Walking a Three-Helix Minibinder Across the Edge of a Putative Pre-16S rRNA Nuclease

The most distinctive residue at this site is an arginine on one of the target's strands. Its long, positively charged side chain offers a binder two things at once: a charge to pair with an acid, and a flat, greasy stretch to lay an aromatic ring against. Around it lie a tyrosine and a histidine on neighboring stretches of strand, a loop rich in small and oily residues, and the end of a helix that carries another arginine and an isoleucine.

The target is the putative pre-16S rRNA nuclease from a Candidatus Saccharibacteria bacterium, and the sequence used may be one domain of it. The structures described here were predicted by computer, and so were the changes in binding, which come from a model that scores those predicted interfaces; nothing was measured.

Target sequence: MTQREYILGIDYGAQRVGVAVAHEVARLPRPLQTLKNDGSLMQQLEVLVNQESVARIVVGVPRNMDGSSSEQSSACEAFANELGGRVDVPVQTFDETLSSVEAEAALKRIGKPYSKPDIDAMAASLILERYITEGANA

Starting binder sequence: MSRRSRREERERRRKEAFYKEIAVLFAALRRALNRPEVELDSIRAIERLFERIKRKYPEPPFIRAYDDAEYFIELLRLIRRAQLRQ

A model of the two together, with the target as the first chain:
Amino acid sequence: MTQREYILGIDYGAQRVGVAVAHEVARLPRPLQTLKNDGSLMQQLEVLVNQESVARIVVGVPRNMDGSSSEQSSACEAFANELGGRVDVPVQTFDETLSSVEAEAALKRIGKPYSKPDIDAMAASLILERYITEGANA
Amino acid sequence: MSRRSRREERERRRKEAFYKEIAVLFAALRRALNRPEVELDSIRAIERLFERIKRKYPEPPFIRAYDDAEYFIELLRLIRRAQLRQ
Repeated sequence: MTQREYILGIDYGAQRVGVAVAHEVARLPRPLQTLKNDGSLMQQLEVLVNQESVARIVVGVPRNMDGSSSEQSSACEAFANELGGRVDVPVQTFDETLSSVEAEAALKRIGKPYSKPDIDAMAASLILERYITEGANA
Repeated sequence: MSRRSRREERERRRKEAFYKEIAVLFAALRRALNRPEVELDSIRAIERLFERIKRKYPEPPFIRAYDDAEYFIELLRLIRRAQLRQ
């Protein structure tokens, strides 16, 4: 398939990067995988953009409950800027207050064994869900 | 309009029709996933709709959406199985 019809969602962390996808029309996100945050990260993301027929990327940026920024917020924004220079699709940020508790609760409902990387990928999926829900309400 | 232009227009219309029908399937999937409990009858209704869409649109451009749909149908089955173990 040569058409780009997917949104890639990213939960960026210091050690691991959770990745999720949602089709632009179906708008139902699912976790895809979790990558190590090492020297190969950007190359792996470039490959995923092509393999998953990605049209655009959304990077979650955690904010404090009062809307203020943190060092993690700045790291996520810097990552999004760097990724935007590496890929040929738009990269945008999305402010979120998602907790790992919410991602783990979603996994527990499914009833399959899961690991910490699965939580990261599910968090990326929930970031996409909130991004899609907010766009639908706009 | 040329023969190539007519083929392109038919393909565009068919893709648009597909996305209208697949959107109904994905809305049903979203509603079922959002319920506190997943009912067997909901899964069966979704499976029947999915099979009908697959028969109507068997060609390659649509197969990726089917992989996505299969993922969520299996997710519903897993959630239902987990509910029954409680």

The arginine in question is the target's Arg30, its neighbors are Tyr6 and His23, the oily loop includes Ala26 and Leu28, and the helix end holds Arg109 and Ile110. The binder is an 86-residue bundle that meets the target with helices 1 and 3. In the starting model, helix 3 placed Asp68, Tyr71 and Phe72 around the target's Arg30, while Leu75, Leu78 and Ile79 covered Ile110. Helix 1 ran past the oily loop with Phe26, Arg30 and Leu33, and reached the target's Glu5 with Lys15 and Tyr19. Both chains have an Arg30, so the owner is always given below.

The first mutant carried K15R. Lys15 sits on helix 1 of the binder, where it hydrogen-bonded to the target's Gln3 and formed a salt bridge with Glu5. K15R was tried, and binding to the target held steady, according to the model, so the parent sequence stayed as it was. The new arginine made no lasting contact with the target, although it kept the positive charge. The likely inference is that the pairing with Glu5 had been contributing little to the predicted binding.

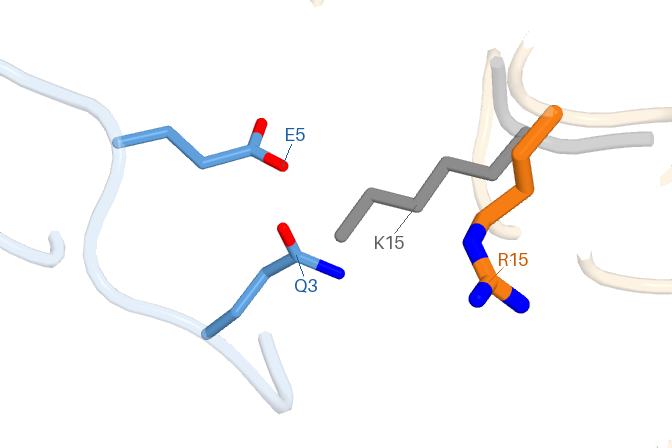
Close-up of K15R, with the old side chain in gray, the new one in orange, and the target's Gln3 and Glu5 in blue. The close-ups each come from a single predicted structure, whose polar contacts are dashed; the discussion ignores those that don't recur across predictions.

The next mutant carried D68Y. Asp68, on helix 3, touched the target's Tyr6, hydrogen-bonded to it, and formed a salt bridge with the target's Arg30. As a result of D68Y, predicted affinity held at about the parent's level, and the mutation was not carried forward. The tyrosine spread over Tyr6, Ala22, His23, Ala26 and Arg30, and its side chain hydrogen-bonded to the backbone of His23 and Leu28. Elsewhere, the binder's Phe62 reached His23 and the backbone of Ile63 bonded to Tyr6, but Lys15 lost its salt bridge, Tyr19 its contact with Val25, and Phe26 its contact with Leu28. A broad aromatic surface probably made up for the lost charge pairing without adding to it overall.

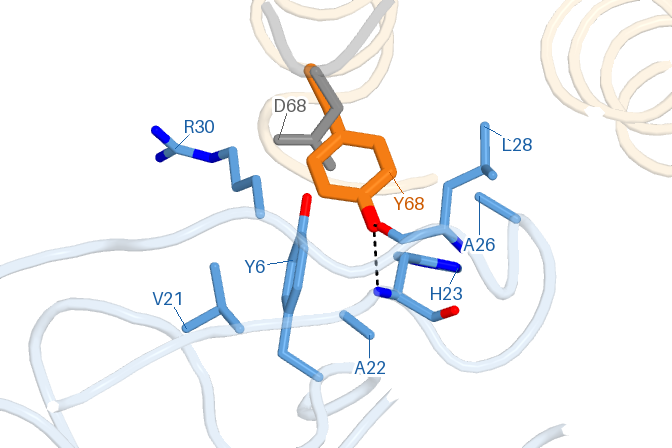
Close-up of D68Y, showing the target's Tyr6, Val21, Ala22, His23, Ala26, Leu28 and Arg30.

The mutation R64L came next, again on helix 3. Arg64 lay against the target's Tyr6 and Glu52 and formed a salt bridge with Glu52, though it also sat near the like charge of the target's Arg30. Benchmarked against the parent sequence, the R64L mutant ranked lower for predicted binding, and it was set aside. Leucine kept the contact with Tyr6 but had nothing to offer Glu52, and a new contact between Phe62 and His23 did not make up the difference. The loss of a positive charge facing an acid is the likeliest reason.

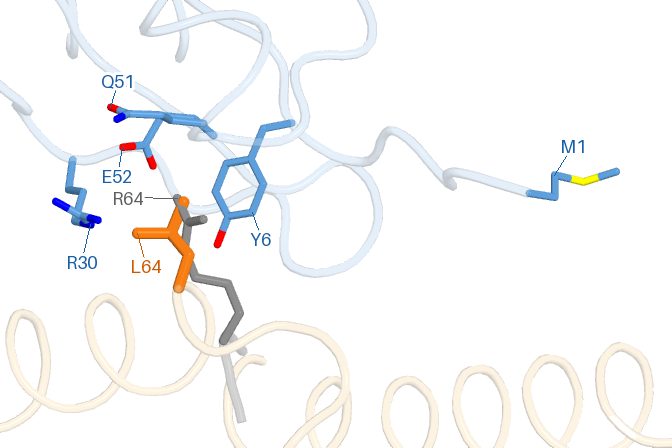
Close-up of R64L, showing the target's Met1, Tyr6, Arg30, Gln51 and Glu52.

F26I changed a residue in the middle of helix 1. Phe26 rested against the target's Ala26 and Leu28, in the oily loop. Were the binder to take on F26I, the expected result would be a loss of binding, so the parent sequence kept its phenylalanine. Isoleucine still met the same two residues, and the binder's Arg30 even gained a salt bridge with the target's Glu129, while Asp68 lost its packing against Tyr6. The list of contacts does not fully explain the drop; one plausible reading is that the smaller, non-aromatic side chain covers less of the loop.

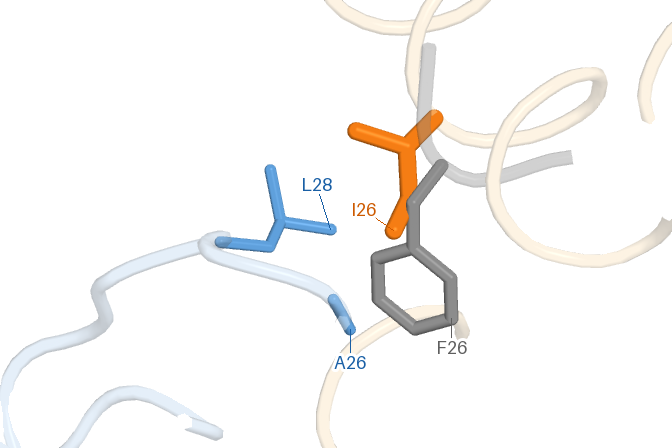
Close-up of F26I, showing the target's Ala26 and Leu28.

D68E returned to position 68 on helix 3, where the parent sequence still had the aspartate that bonded to Tyr6 and paired with the target's Arg30. The model's flag on D68E was a possible affinity gain, a plain one, and this mutant became the new parent sequence. Glutamate made the same contacts as aspartate: the hydrogen bond and packing with Tyr6, and the salt bridge with Arg30. Phe62 also came to rest on His23, while Lys15 lost its salt bridge with Glu5, Tyr19 its hydrogen bond to Glu5, and Phe26 its contact with Leu28. An acid clearly suits the charge of Arg30, but since both acids pair with it, the contacts do not say why the longer one was favored.

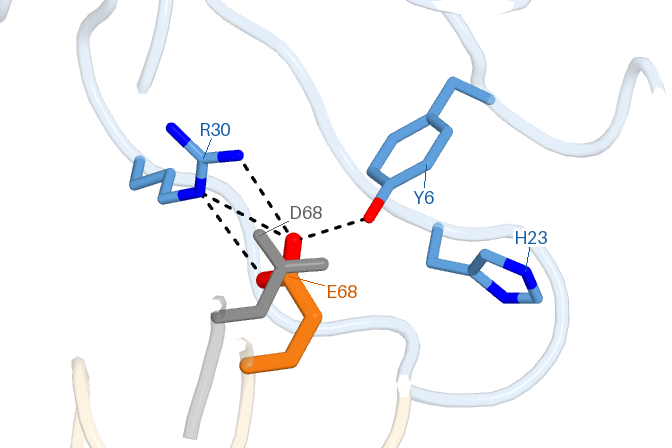
Close-up of D68E, showing the target's Tyr6, His23 and Arg30.

With Glu68 in place, the next mutant carried L78M. Leu78, toward the end of helix 3, covered the target's Ile110 and the neighboring Lys112. L78M was tried, and the model had binding holding steady, so leucine remained. Methionine kept Ile110 but let go of Lys112, and the side chain of the binder's Arg30 picked up a hydrogen bond to the backbone of the target's Arg27. Both residues are oily and similar in size, which probably explains why the exchange made so little difference.

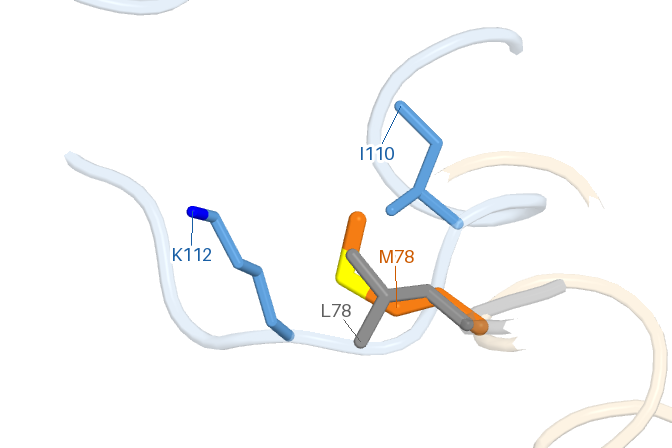
Close-up of L78M, showing the target's Ile110 and Lys112.

L29Y fell on helix 1, beside the binder's Arg30. Leu29 was at the margin of the interface, with only a glancing contact with the target's Leu28. As a result of L29Y, predicted affinity decreased by a large margin, and the parent sequence was kept. The tyrosine found no lasting contact, and the whole binder shifted on the target. Some contacts appeared, namely Lys15 with Glu5, Phe26 with Leu28, and Glu68 packed against the target's Arg30. Others went: the side-chain hydrogen bonds from the binder's Arg30 to the backbone of Ala26 and from Arg85 to the backbone of Gly111, and Phe62's contact with His23. Tyrosine is bulkier and more polar than leucine, and it may simply not have been accommodated there.

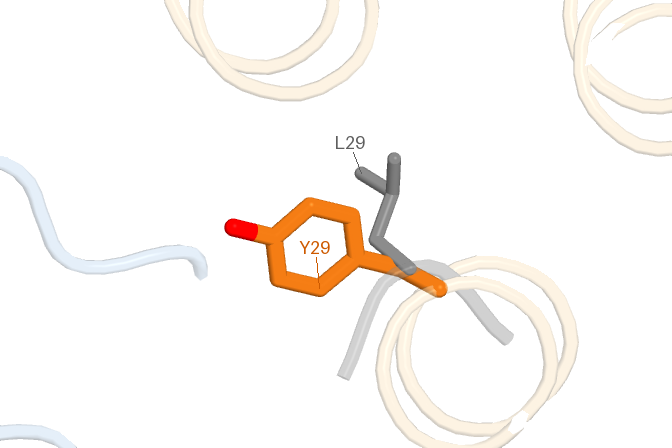
Close-up of L29Y, with the old binder laid onto the new pose; no target residue is close enough to be drawn.

A65L replaced a small residue on helix 3, one turn before Glu68. Ala65 had no lasting contact with the target. Benchmarked against the parent sequence, the A65L mutant ranked higher for predicted binding, by a plain margin, and it became the new parent. Leucine settled against the target's His23 and Val25, while Phe62 gave up its own contact with His23. The likely reason is size: the larger oily side chain can cover a surface that alanine was too short to reach.

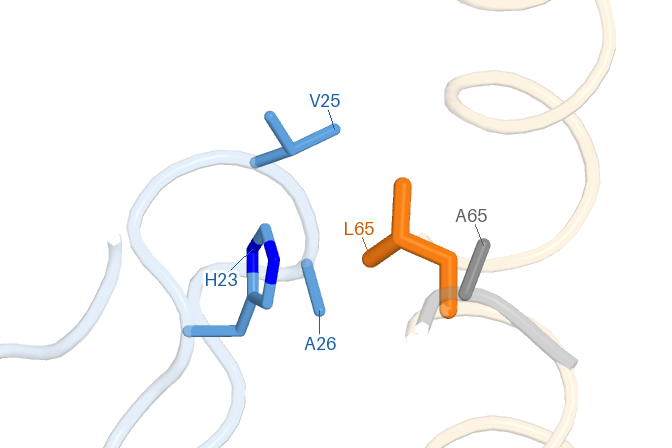
Close-up of A65L, showing the target's His23, Val25 and Ala26.

P36E lay in the loop that follows helix 1. Pro36 only grazed the target's Arg109. Were the binder to take on P36E, the expected result would be no real change in binding, and the proline stayed. The glutamate also only grazed Arg109. Opposite charges might have been expected to pair here, but no salt bridge appeared in the model, which fits the flat result.

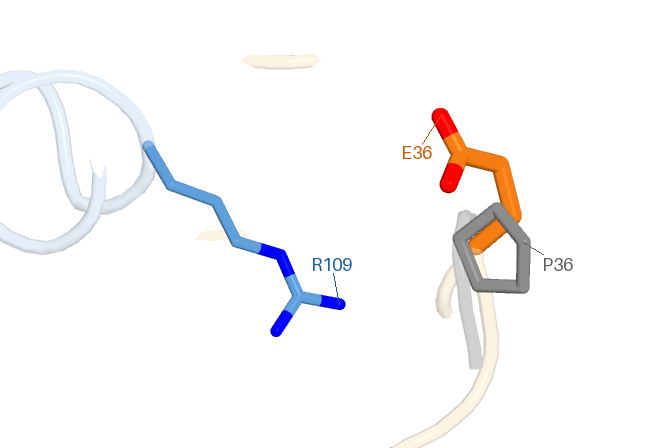
Close-up of P36E, showing the target's Arg109.

I53L was made on helix 2, which does not face the target. Ile53 had no lasting contact with it. The model's flag on I53L was a possible no-op for affinity, and the parent sequence was unchanged. Leucine made no contact either. Swapping one oily residue for another of the same size, away from the interface, gives little reason to expect a difference.

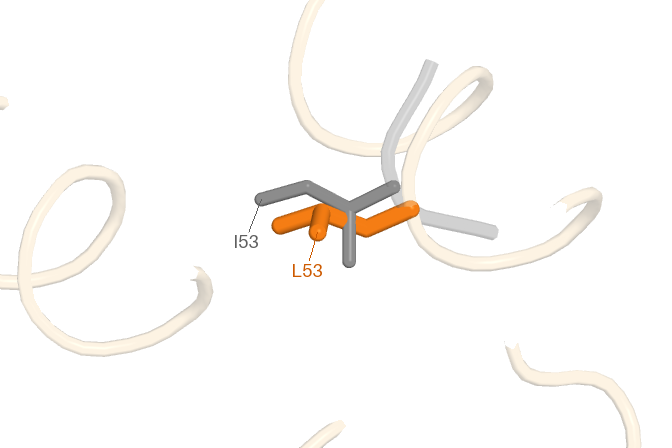
Close-up of I53L; no target residue is close enough to be drawn.

E9R reversed a charge near the start of helix 1, where Glu9 had no lasting contact with the target. E9R was tried, and predicted binding held about level, so glutamate was retained. The arginine met nothing on the target. At this distance even a change from negative to positive seems to have had little influence.

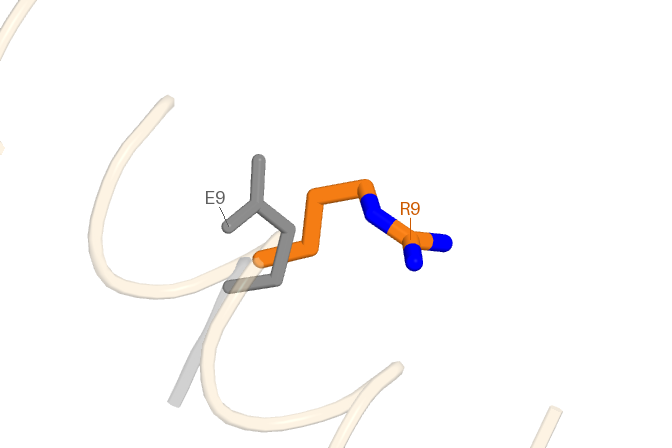
Close-up of E9R; no target residue is close enough to be drawn.

F50L was another mutation on helix 2, at a phenylalanine without lasting contact with the target. As a result of F50L, predicted affinity held, and the parent sequence went forward as before. Leucine made no contact with the target. The loss of an aromatic ring here did not matter in the way it may have at position 26, where the ring met the target directly.

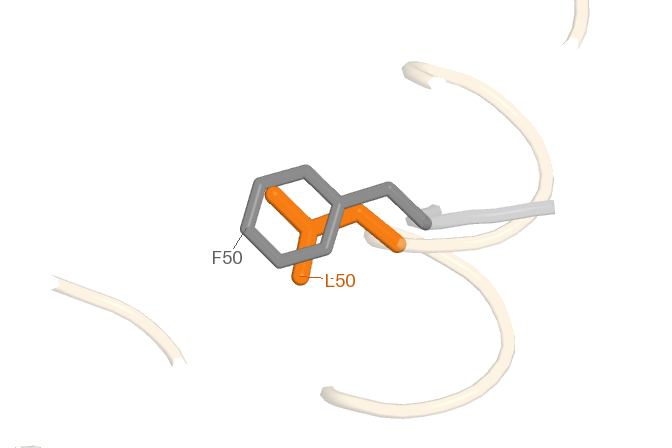
Close-up of F50L; no target residue is close enough to be drawn.

R12A removed a long, charged side chain from helix 1. Arg12 had no lasting contact with the target. Benchmarked against the parent sequence, the R12A mutant ranked about equally for predicted binding, and arginine was kept. Alanine touched nothing on the target either, so there was no interface contact to lose.

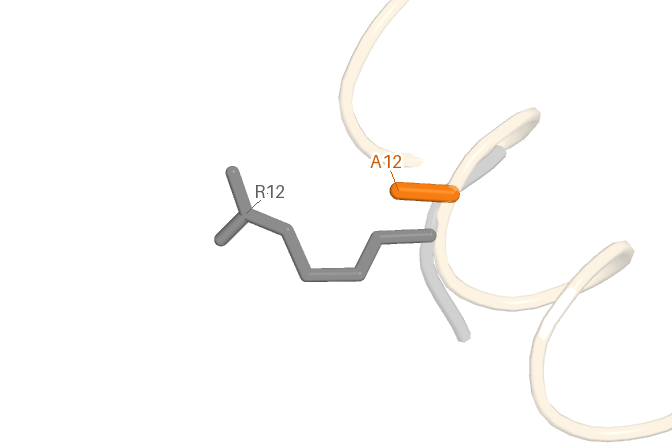
Close-up of R12A; no target residue is close enough to be drawn.

L33V came near the end of helix 1. In the parent sequence, the backbone of Leu33 hydrogen-bonded to the target's Arg109. Were the binder to take on L33V, the expected result would be no clear change in binding, and leucine stayed. Valine kept the same backbone bond. Tyr19 gained a hydrogen bond to Glu5, Phe62 a contact with Gln3, and the side chain of Arg64 a hydrogen bond to the backbone of Gln51, yet these did not lift the ranking. The bond to Arg109 comes from the backbone, so it could survive the trimmed side chain.

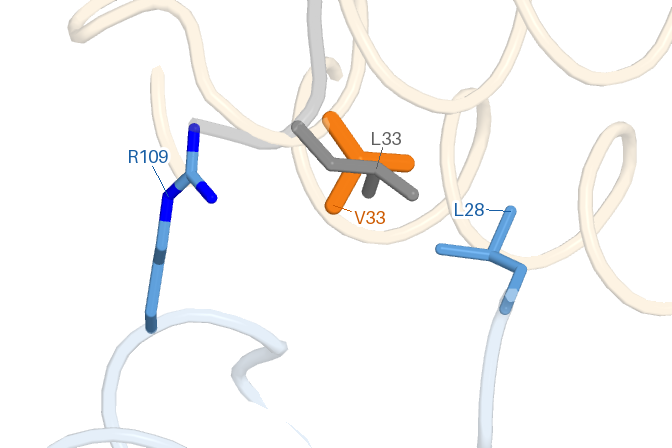
Close-up of L33V, showing the target's Leu28 and Arg109.

R30A concerned the binder's own Arg30, on helix 1, which by this stage lay against the target's Leu28. The model's flag on R30A was a possible no-op for affinity, and the parent sequence kept its arginine. Alanine had only a slight contact with Leu28. The arginine's length and charge were apparently contributing little that the model valued.

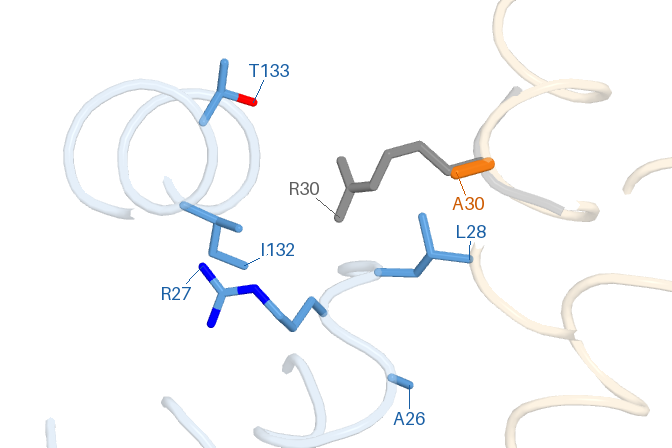
Close-up of R30A, showing the target's Ala26, Arg27, Leu28, Ile132 and Thr133.

R35A was made in the loop after helix 1, where the backbone of Arg35 hydrogen-bonded to the target's Arg109. R35A was tried, and the model again had binding holding steady, so the parent sequence was unchanged. Alanine kept the backbone bond to Arg109. As at position 33, the contact did not depend on the side chain, which probably explains the result.

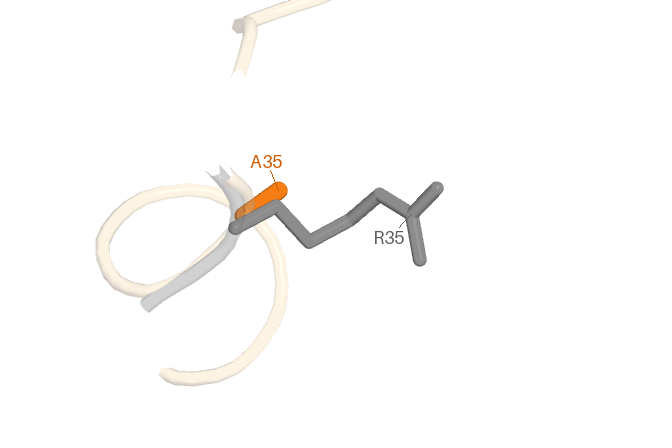
Close-up of R35A; no target residue is close enough to be drawn.

The best design overall was therefore the starting sequence with A65L/D68E, predicted to bind far better than the start.

Final binder sequence: MSRRSRREERERRRKEAFYKEIAVLFAALRRALNRPEVELDSIRAIERLFERIKRKYPEPPFIRLYDEAEYFIELLRLIRRAQLRQ

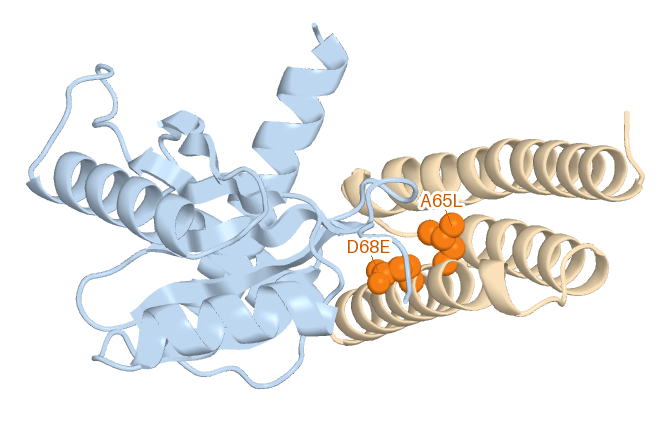
The whole final complex, with the target in pale blue, the binder in pale orange, and the side chains that differ from the start as orange spheres.

What does this target want from a binder? The predictions favor a helix laid along its strands, with an acid at position 68 facing the target's Arg30 and Tyr6. Glutamate was preferred to aspartate there, while tyrosine only matched aspartate. One turn earlier, position 65 favors a larger oily side chain, such as leucine, against His23 and Val25; this was seen only with Glu68 already present. Position 64 favors arginine over leucine, perhaps for the sake of its charge. In the final model that arginine met Thr2, Tyr6 and His23 and hydrogen-bonded to Ser53.

Further along helix 3, Tyr71 and Phe72 cover the target's Arg30, and Phe72 also meets Leu28 and Pro29. Leu75, Leu78 and Ile79 cover Ile110. Of these five, only position 78 was varied, and it tolerated methionine, so an oily side chain seems to be enough there. On helix 1, phenylalanine is favored over isoleucine at position 26, beside the oily loop.

The predictions advise against tyrosine at position 29, where the whole pose moved, and against giving up the arginine at 64 or the aromatic ring at 26. They show little to gain from the particular side chains tested at 15, 30, 33, 35 and 36, or from those at 9, 12, 50 and 53, which lie away from the target. The broader lesson is that a new contact is not always a better interface: several mutants gained contacts and ranked no higher.